A minibinder against a bacterial phosphatase, swap by swap

The target is a bacterial phosphatase, possibly a single domain of it. The site is built mostly from loops, with some strand and helix, and mixes aromatic, aliphatic and charged side chains with several glycines.

Target sequence: MPKEPLQAVTPGRGASLGMFVTTGYCICEECSGGFELTYSGTVPQAGHTISADISLFPIGTRLMIGDIIYTVEDIGSNVKGNHIDIYYNNHEEATAHGRQTEEVFAVQ

Starting binder, 83 residues long: NPSLFNSSAEQEIALDRILARAMKDLEKQLAGKSMKQKKKIVEAYFRKNRKEIIKALGISDSQFEHALLLLMARMMSMLRPSQ

Backbone model:
Amino acid sequence: MPKEPLQAVTPGRGASLGMFVTTGYCICEECSGGFELTYSGTVPQAGHTISADISLFPIGTRLMIGDIIYTVEDIGSNVKGNHIDIYYNNHEEATAHGRQTEEVFAVQ
Amino acid sequence: NPSLFNSSAEQEIALDRILARAMKDLEKQLAGKSMKQKKKIVEAYFRKNRKEIIKALGISDSQFEHALLLLMARMMSMLRPSQ
């Protein structure tokens, strides 16, 4: 009996991809000029959307940071290499993330 | 590279070229501007270049507004400052 319409398997933490610098961003005048779409044309969602270097992690790549599975949907200036920018619903939460160093995992 | 536009590989190359040209053409105008001001400048630029964009992407005139949303999404993401 499926748990949900998509028959999803609960993904787990895969291999470590190493240590990344993580930062936060939001849809606000300072971060995004009020434009609401990601690079891939989606509306960003907290707990889901990240910006990454898409030459390394193509749009749609899933990555686990802490206990959350994120999806690469966006890019940003200077978000390259081992840097990930995490979407938050507001400026306060994005700023509160600060600049951290976190281990990032593939999702299996 | 997946896209909401459902673009072909040839169209993706054209999109990349359009975006690179826009970044080069707008470099001075964008310097020191707020993201809100940049949005206006970039939108005006793509609308000014409507005919060239339609031709380069191989789309109809009626498809331009959809293409504009994709170009804006990509350009504004490229311009977003990192923390």

All structures and outcomes here come from a predictive model, so real binding may differ.

At the start, the binder's third helix lies against target Phe35, Tyr39 and Ile75, its second helix reaches target Glu29 and Ser32, and both terminal loops add contacts. Each step modifies the current lead, the best design so far.

The run opens with K39R+K48Q in helix 2, where binder Lys39 grazes target Gly33 and Phe35, and Lys48 has no lasting contact. The pair is predicted to strengthen binding and becomes the current lead. Arg39 hydrogen-bonds to the backbone of target Gly33 and Gly34 and rests on Phe35. Binder Arg80 gains a bond to target Ser32, while binder Leu4 leaves target Gly41. A guanidinium group plausibly suits an exposed backbone beside an aromatic ring, though the swaps are not tested separately.

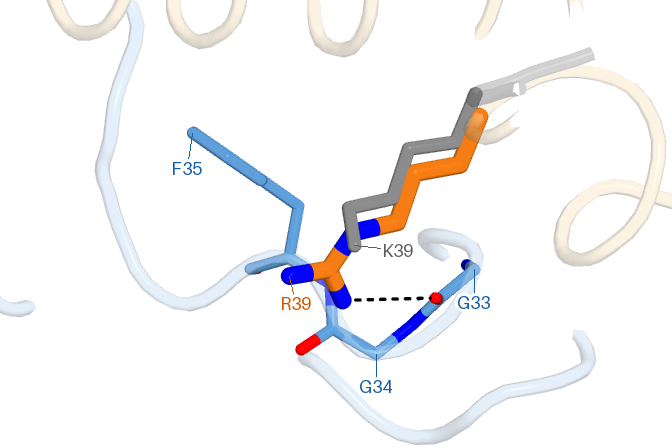
K39R beside target Gly33, Gly34 and Phe35, with the old side chain gray, the new one orange and target residues blue. In every panel, a dashed line is a polar contact in that particular model; the text goes by what most predictions agree on, which may be fewer bonds.

Next comes L69F+R74N in helix 3. Binder Leu69 brushes target Phe35 and Leu37, and binder Arg74 lies against target Tyr39. The variant comes out far behind in the prediction. Phe69 contacts target Phe35, Leu37, Tyr39 and Gly41, but Asn74 hardly reaches the surface. The binder shifts, and its Arg39 and Ser77 lose bonds to the backbone of target Gly34 and Tyr39, respectively. The added packing may come at the expense of polar alignment.

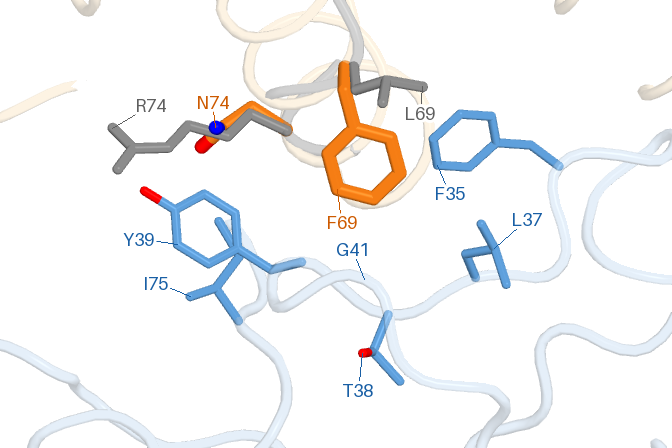
L69F+R74N near target Phe35, Leu37 and Tyr39, with the old binder superposed on the new pose.

S77L+L79E alters the end of that helix. Binder Ser77 sits against target Tyr39 and Ile75, hydrogen-bonding to the Tyr39 backbone and to Asp74, while binder Leu79 skims the target's own Ser77. Predicted binding weakens. Leu77 keeps the packing without the hydrogen bonds, Glu79 finds no partner, and the binder moves. Loss of the serine hydroxyl is a reasonable explanation.

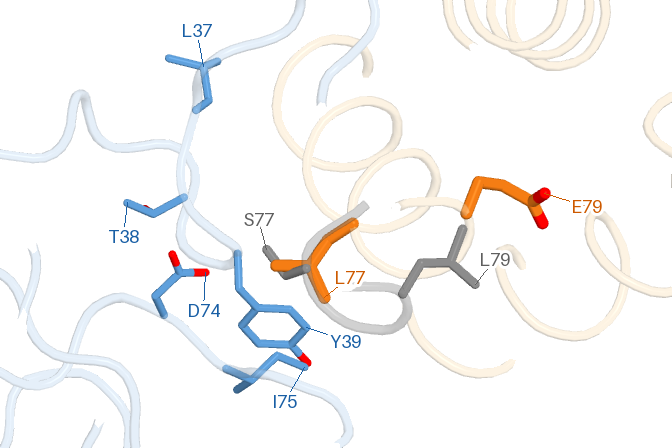
S77L+L79E with target Tyr39, Asp74 and Ile75.

In Q63E+L69K, also on helix 3, the binder gives up Gln63, which has no stable contact, and Leu69, at the fringe of target Phe35 and Leu37. The prediction is essentially level, and the current lead stays. Glu63 remains free and Lys69 touches as lightly as leucine did, suggesting that neither position contributes much.

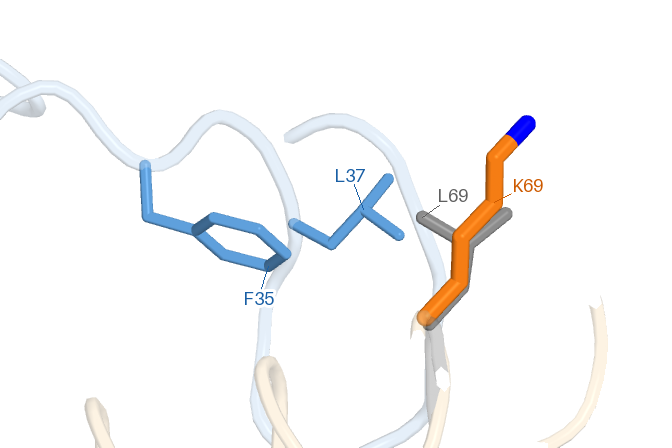
L69K beside target Phe35 and Leu37.

R39K+A73D changes binder Arg39, which holds the target's Gly33 to Phe35 loop, and Ala73 in helix 3, which rests on target Leu37. This is predicted to weaken binding greatly, and the binder can no longer be placed reliably. Since the starting design docks with Lys39, suspicion falls on the aspartate, whose charge would face a hydrophobic patch.

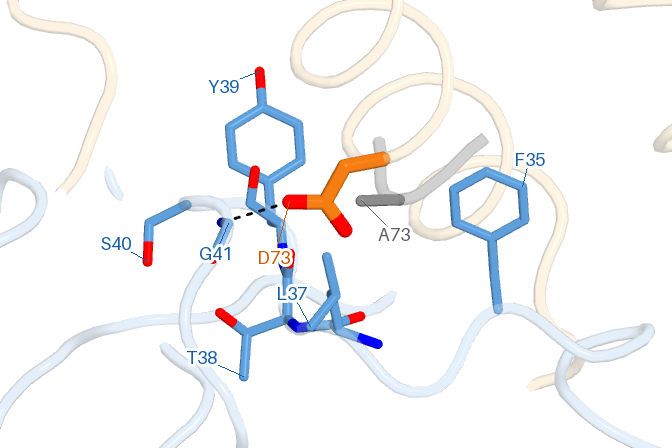
A73D with target Phe35, Leu37 and Tyr39.

The following step, M35F+S77G, replaces binder Met35, a helix 2 residue against target Ser32, and the serine bonded to target Tyr39 and Asp74. It falls behind in the prediction. The binder's new Phe35 meets target Cys31, Gly77 makes only glancing contact, and binder Lys36 and Arg80 lose target Glu29 and Ser32, respectively. Glycine lacks a hydroxyl and tends to loosen helices, so smallness alone is probably insufficient here.

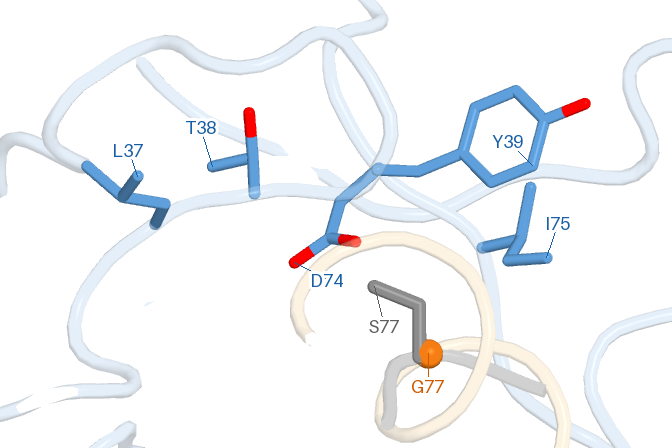
S77G with target Tyr39, Asp74 and Ile75.

L69Q+R74M revisits binder Leu69, lightly touching target Phe35 and Leu37, and binder Arg74, on target Tyr39. The model expects weaker binding. Gln69 and Met74 keep much the same contacts as their predecessors, so the contacts leave this result unexplained.

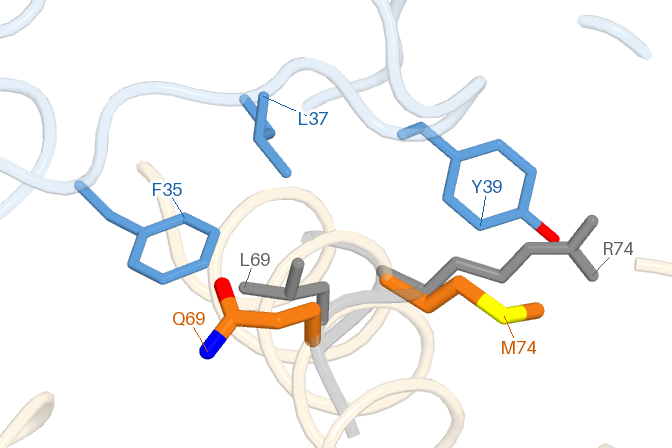
L69Q+R74M near target Phe35, Leu37 and Tyr39.

With K36E+S77D, acids replace binder Lys36, salt-bridged from helix 2 to target Glu29, and binder Ser77, bonded to target Tyr39 and Asp74. Predicted binding drops sharply. No dependable arrangement emerges, but each new carboxylate would face an acidic target residue, making repulsion a likely cause.

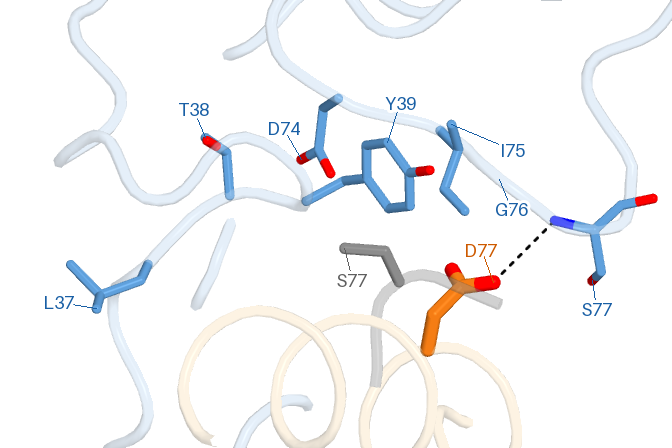
S77D with target Tyr39, Asp74 and Ile75.

A73L+R74M swaps neighbours on the binder, Ala73 against target Leu37 and Arg74 against target Tyr39. The pair trails far behind in the prediction, with its docking uncertain. Met74 still allowed a defined complex alongside L69Q, which hints that leucine is too bulky for position 73.

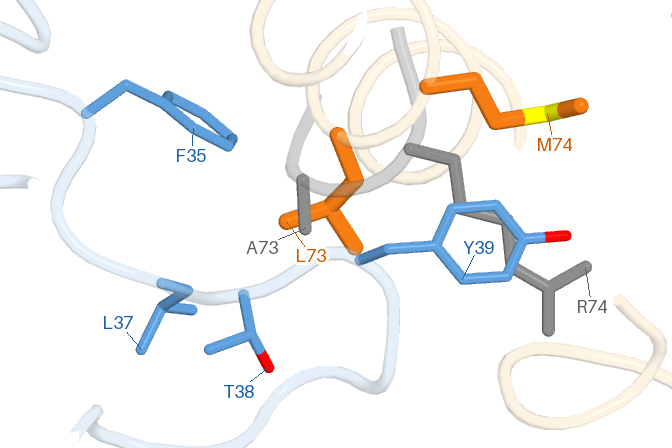
A73L+R74M near target Phe35, Leu37 and Tyr39.

A73H+S82H puts histidines in place of that same alanine on target Leu37 and of binder Ser82, a tail residue loosely adjoining target Thr23, Asn78, Val79, His83 and Asp85. Binding is predicted to be much weaker, and there is no trustworthy pose to inspect. Crowding at binder position 73 would fit again, although the tail swap may contribute.

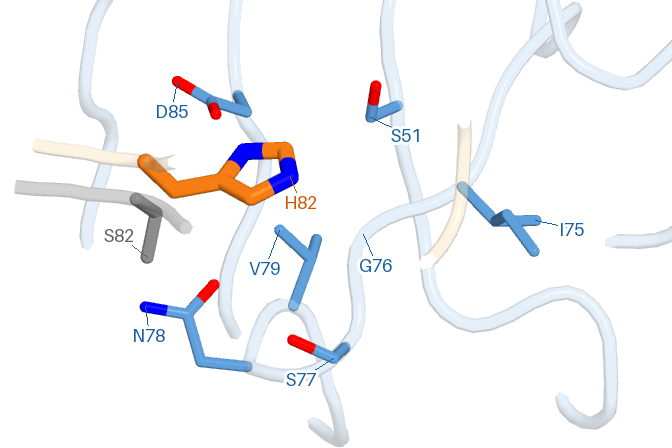
S82H near target Asn78, Val79 and Asp85.

R39L+L79F exchanges binder Arg39, on target Gly33, Gly34 and Phe35, and binder Leu79, just reaching target Ser77. The current lead stays ahead in the prediction. Leu39 still meets target Phe35 but cannot bond to the glycines, and Phe79 has no persistent contact. Binder Ser77 also loses its hydrogen bonds. Hydrophobic contact alone seems a poor substitute for arginine's hold on this loop.

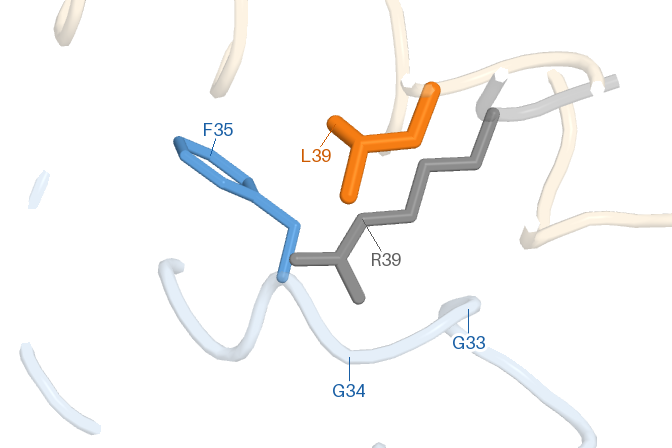
R39L beside target Gly33, Gly34 and Phe35.

R74K+R80F involves binder Arg74, on target Tyr39, and Arg80 in the binder's tail. The latter forms a salt bridge with target Asp74, lies against Tyr25 and Cys31, and hydrogen-bonds to the target's Ser32, Ile75 backbone and Ser77. A large loss of binding is predicted, and the model cannot settle on a placement. Phenylalanine offers neither charge nor side-chain hydrogen bonds, which probably matters more than the conservative lysine swap.

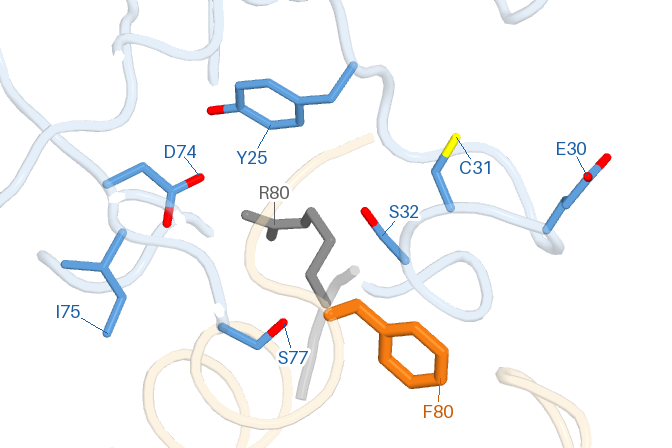
R80F near target Tyr25, Ser32 and Asp74, with the variant superposed on the earlier design's pose.

Back in helix 3, L70D+A73R replaces binder Leu70, which grazes target Tyr39, and Ala73, on target Leu37. The result is far behind in the prediction. Asp70 makes no lasting contact, yet Arg73 spreads over target Phe35, Leu37, Tyr39 and Gly41 and bonds to the Tyr39 backbone. These contacts do not explain the loss; burying charge or disturbing the helix might.

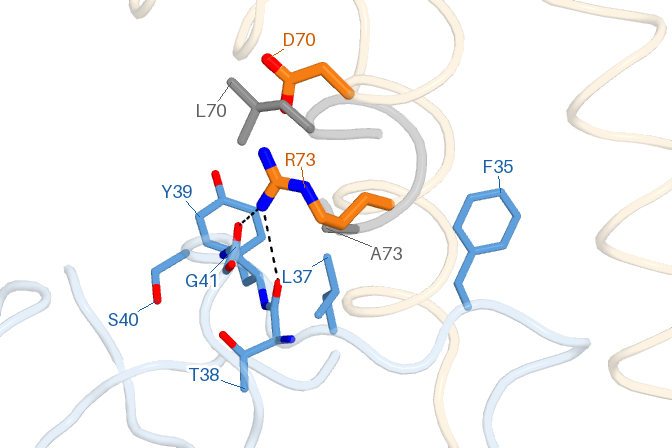
L70D+A73R with target Phe35, Leu37, Tyr39 and Gly41.

S77N+P81I changes the binder serine that bridges target Tyr39 and Asp74, along with tail residue Pro81, which skims target Cys31, Ser77 and Asn78. Together they are predicted to weaken binding severely. Asn77 bonds to the backbone of target Leu37 instead of serine's partners, and Ile81 stays peripheral. Binder Arg80 trades target Ser32 for Ser51, and binder Ser82 gains a bond to target Asp85. The longer amide may misalign the polar network, and losing proline may loosen the tail.

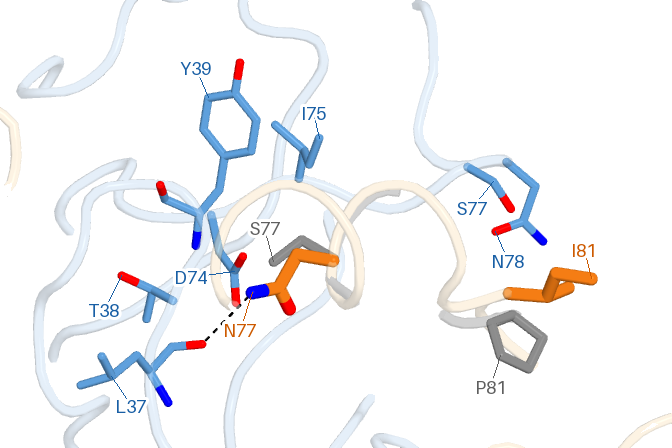
S77N+P81I near target Leu37, Tyr39, Asp74 and Asn78.

R74F+R80A removes the binder arginines that lie on target Tyr39 and pair with target Asp74, respectively. Modelled binding is far weaker, with no reliable docking. Alanine cannot span the distance to Arg80's side-chain partners, a likely cause, though Phe74 may share the blame.

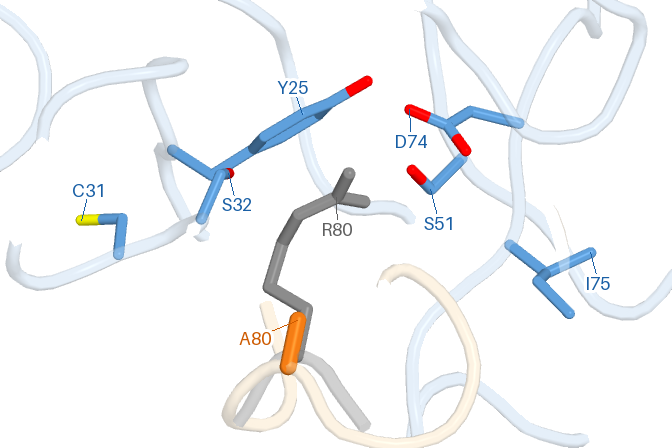
R80A near target Tyr25, Asp74 and Ile75, with the variant superposed on the earlier design's pose.

S7L+L15Y moves to binder Ser7 in the N-terminal loop and Leu15 in helix 1, neither in steady contact with the target. This variant comes out ahead in the prediction and becomes the current lead. The new side chains also stay off the target, but binder Asn1 and Ser3 now bond to the backbone of target Val43 and Ser40, and binder Leu4 settles on target Leu37. The effect looks indirect, perhaps through one or both swaps repositioning the N-terminal loop.

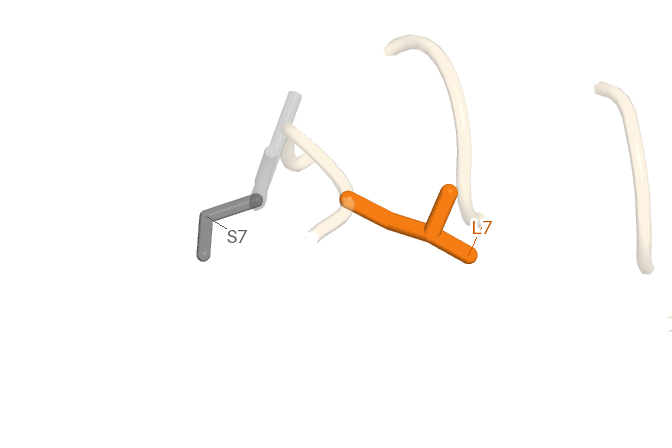
S7L, with the old binder superposed on the new pose and no target residue near enough to draw.

On that background, F5R+R80L replaces binder Phe5, a loop residue against target Ser40 and Gly41, and binder Arg80, with its network around target Asp74. The prediction puts it far behind and leaves its position unresolved. Losing Arg80's polar contacts is again a plausible reason, possibly compounded by losing the Phe5 ring.

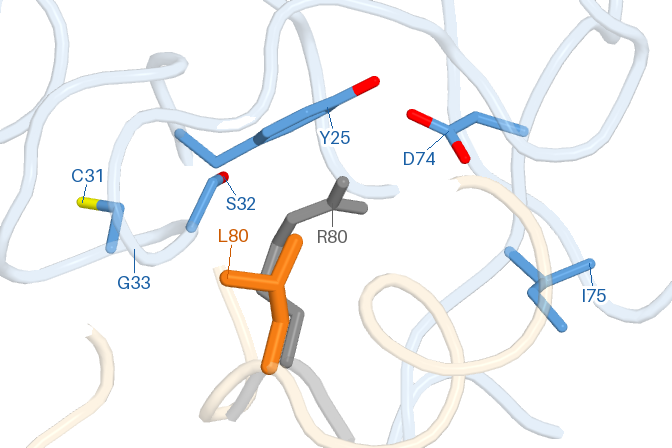
R80L near target Tyr25, Ser32 and Asp74, with the variant superposed on the earlier design's pose.

The best design overall carries K39R+K48Q and S7L+L15Y. It comes out far ahead of the start in the prediction, with a confidently modelled interface.

Final binder: NPSLFNLSAEQEIAYDRILARAMKDLEKQLAGKSMKQKRKIVEAYFRQNRKEIIKALGISDSQFEHALLLLMARMMSMLRPSQ

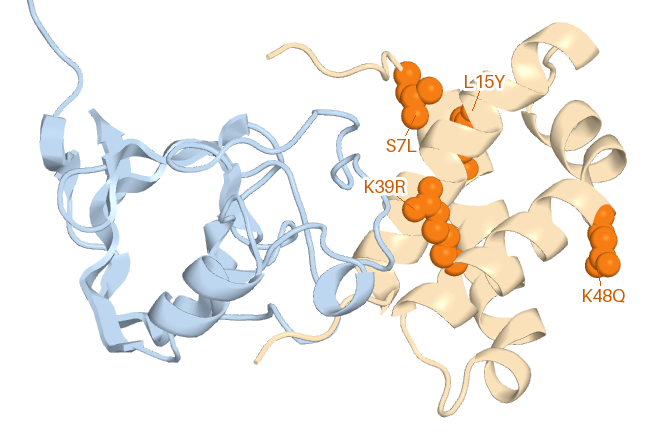
The whole final complex, with the target pale blue, the binder pale orange and side chains that differ from the start as orange spheres.

The predictions favor a binder that combines packing on target Phe35, Leu37, Tyr39 and Ile75 with hydrogen bonds to exposed loop backbone. Because the swaps came in pairs, preferences at single positions remain inferences. On the binder, they point to arginine at 80 for the network around target Asp74, serine at 77 to bridge target Tyr39 and Asp74, and arginine at 39 for the target's Gly33 to Phe35 loop. Between these anchors, they favor a small alanine at 73 and arginine at 74 against target Tyr39.

Binder Met35, Lys36, Met72, Met78 and Gln83 supply supporting contacts, as does an N-terminal loop lying along the target from Leu37 to Gln45. The predictions argue against bulk or charge at binder position 73, hydrophobic replacements for Arg39 or Arg80, giving up the hydroxyl at 77, and acids facing target Glu29 or Asp74.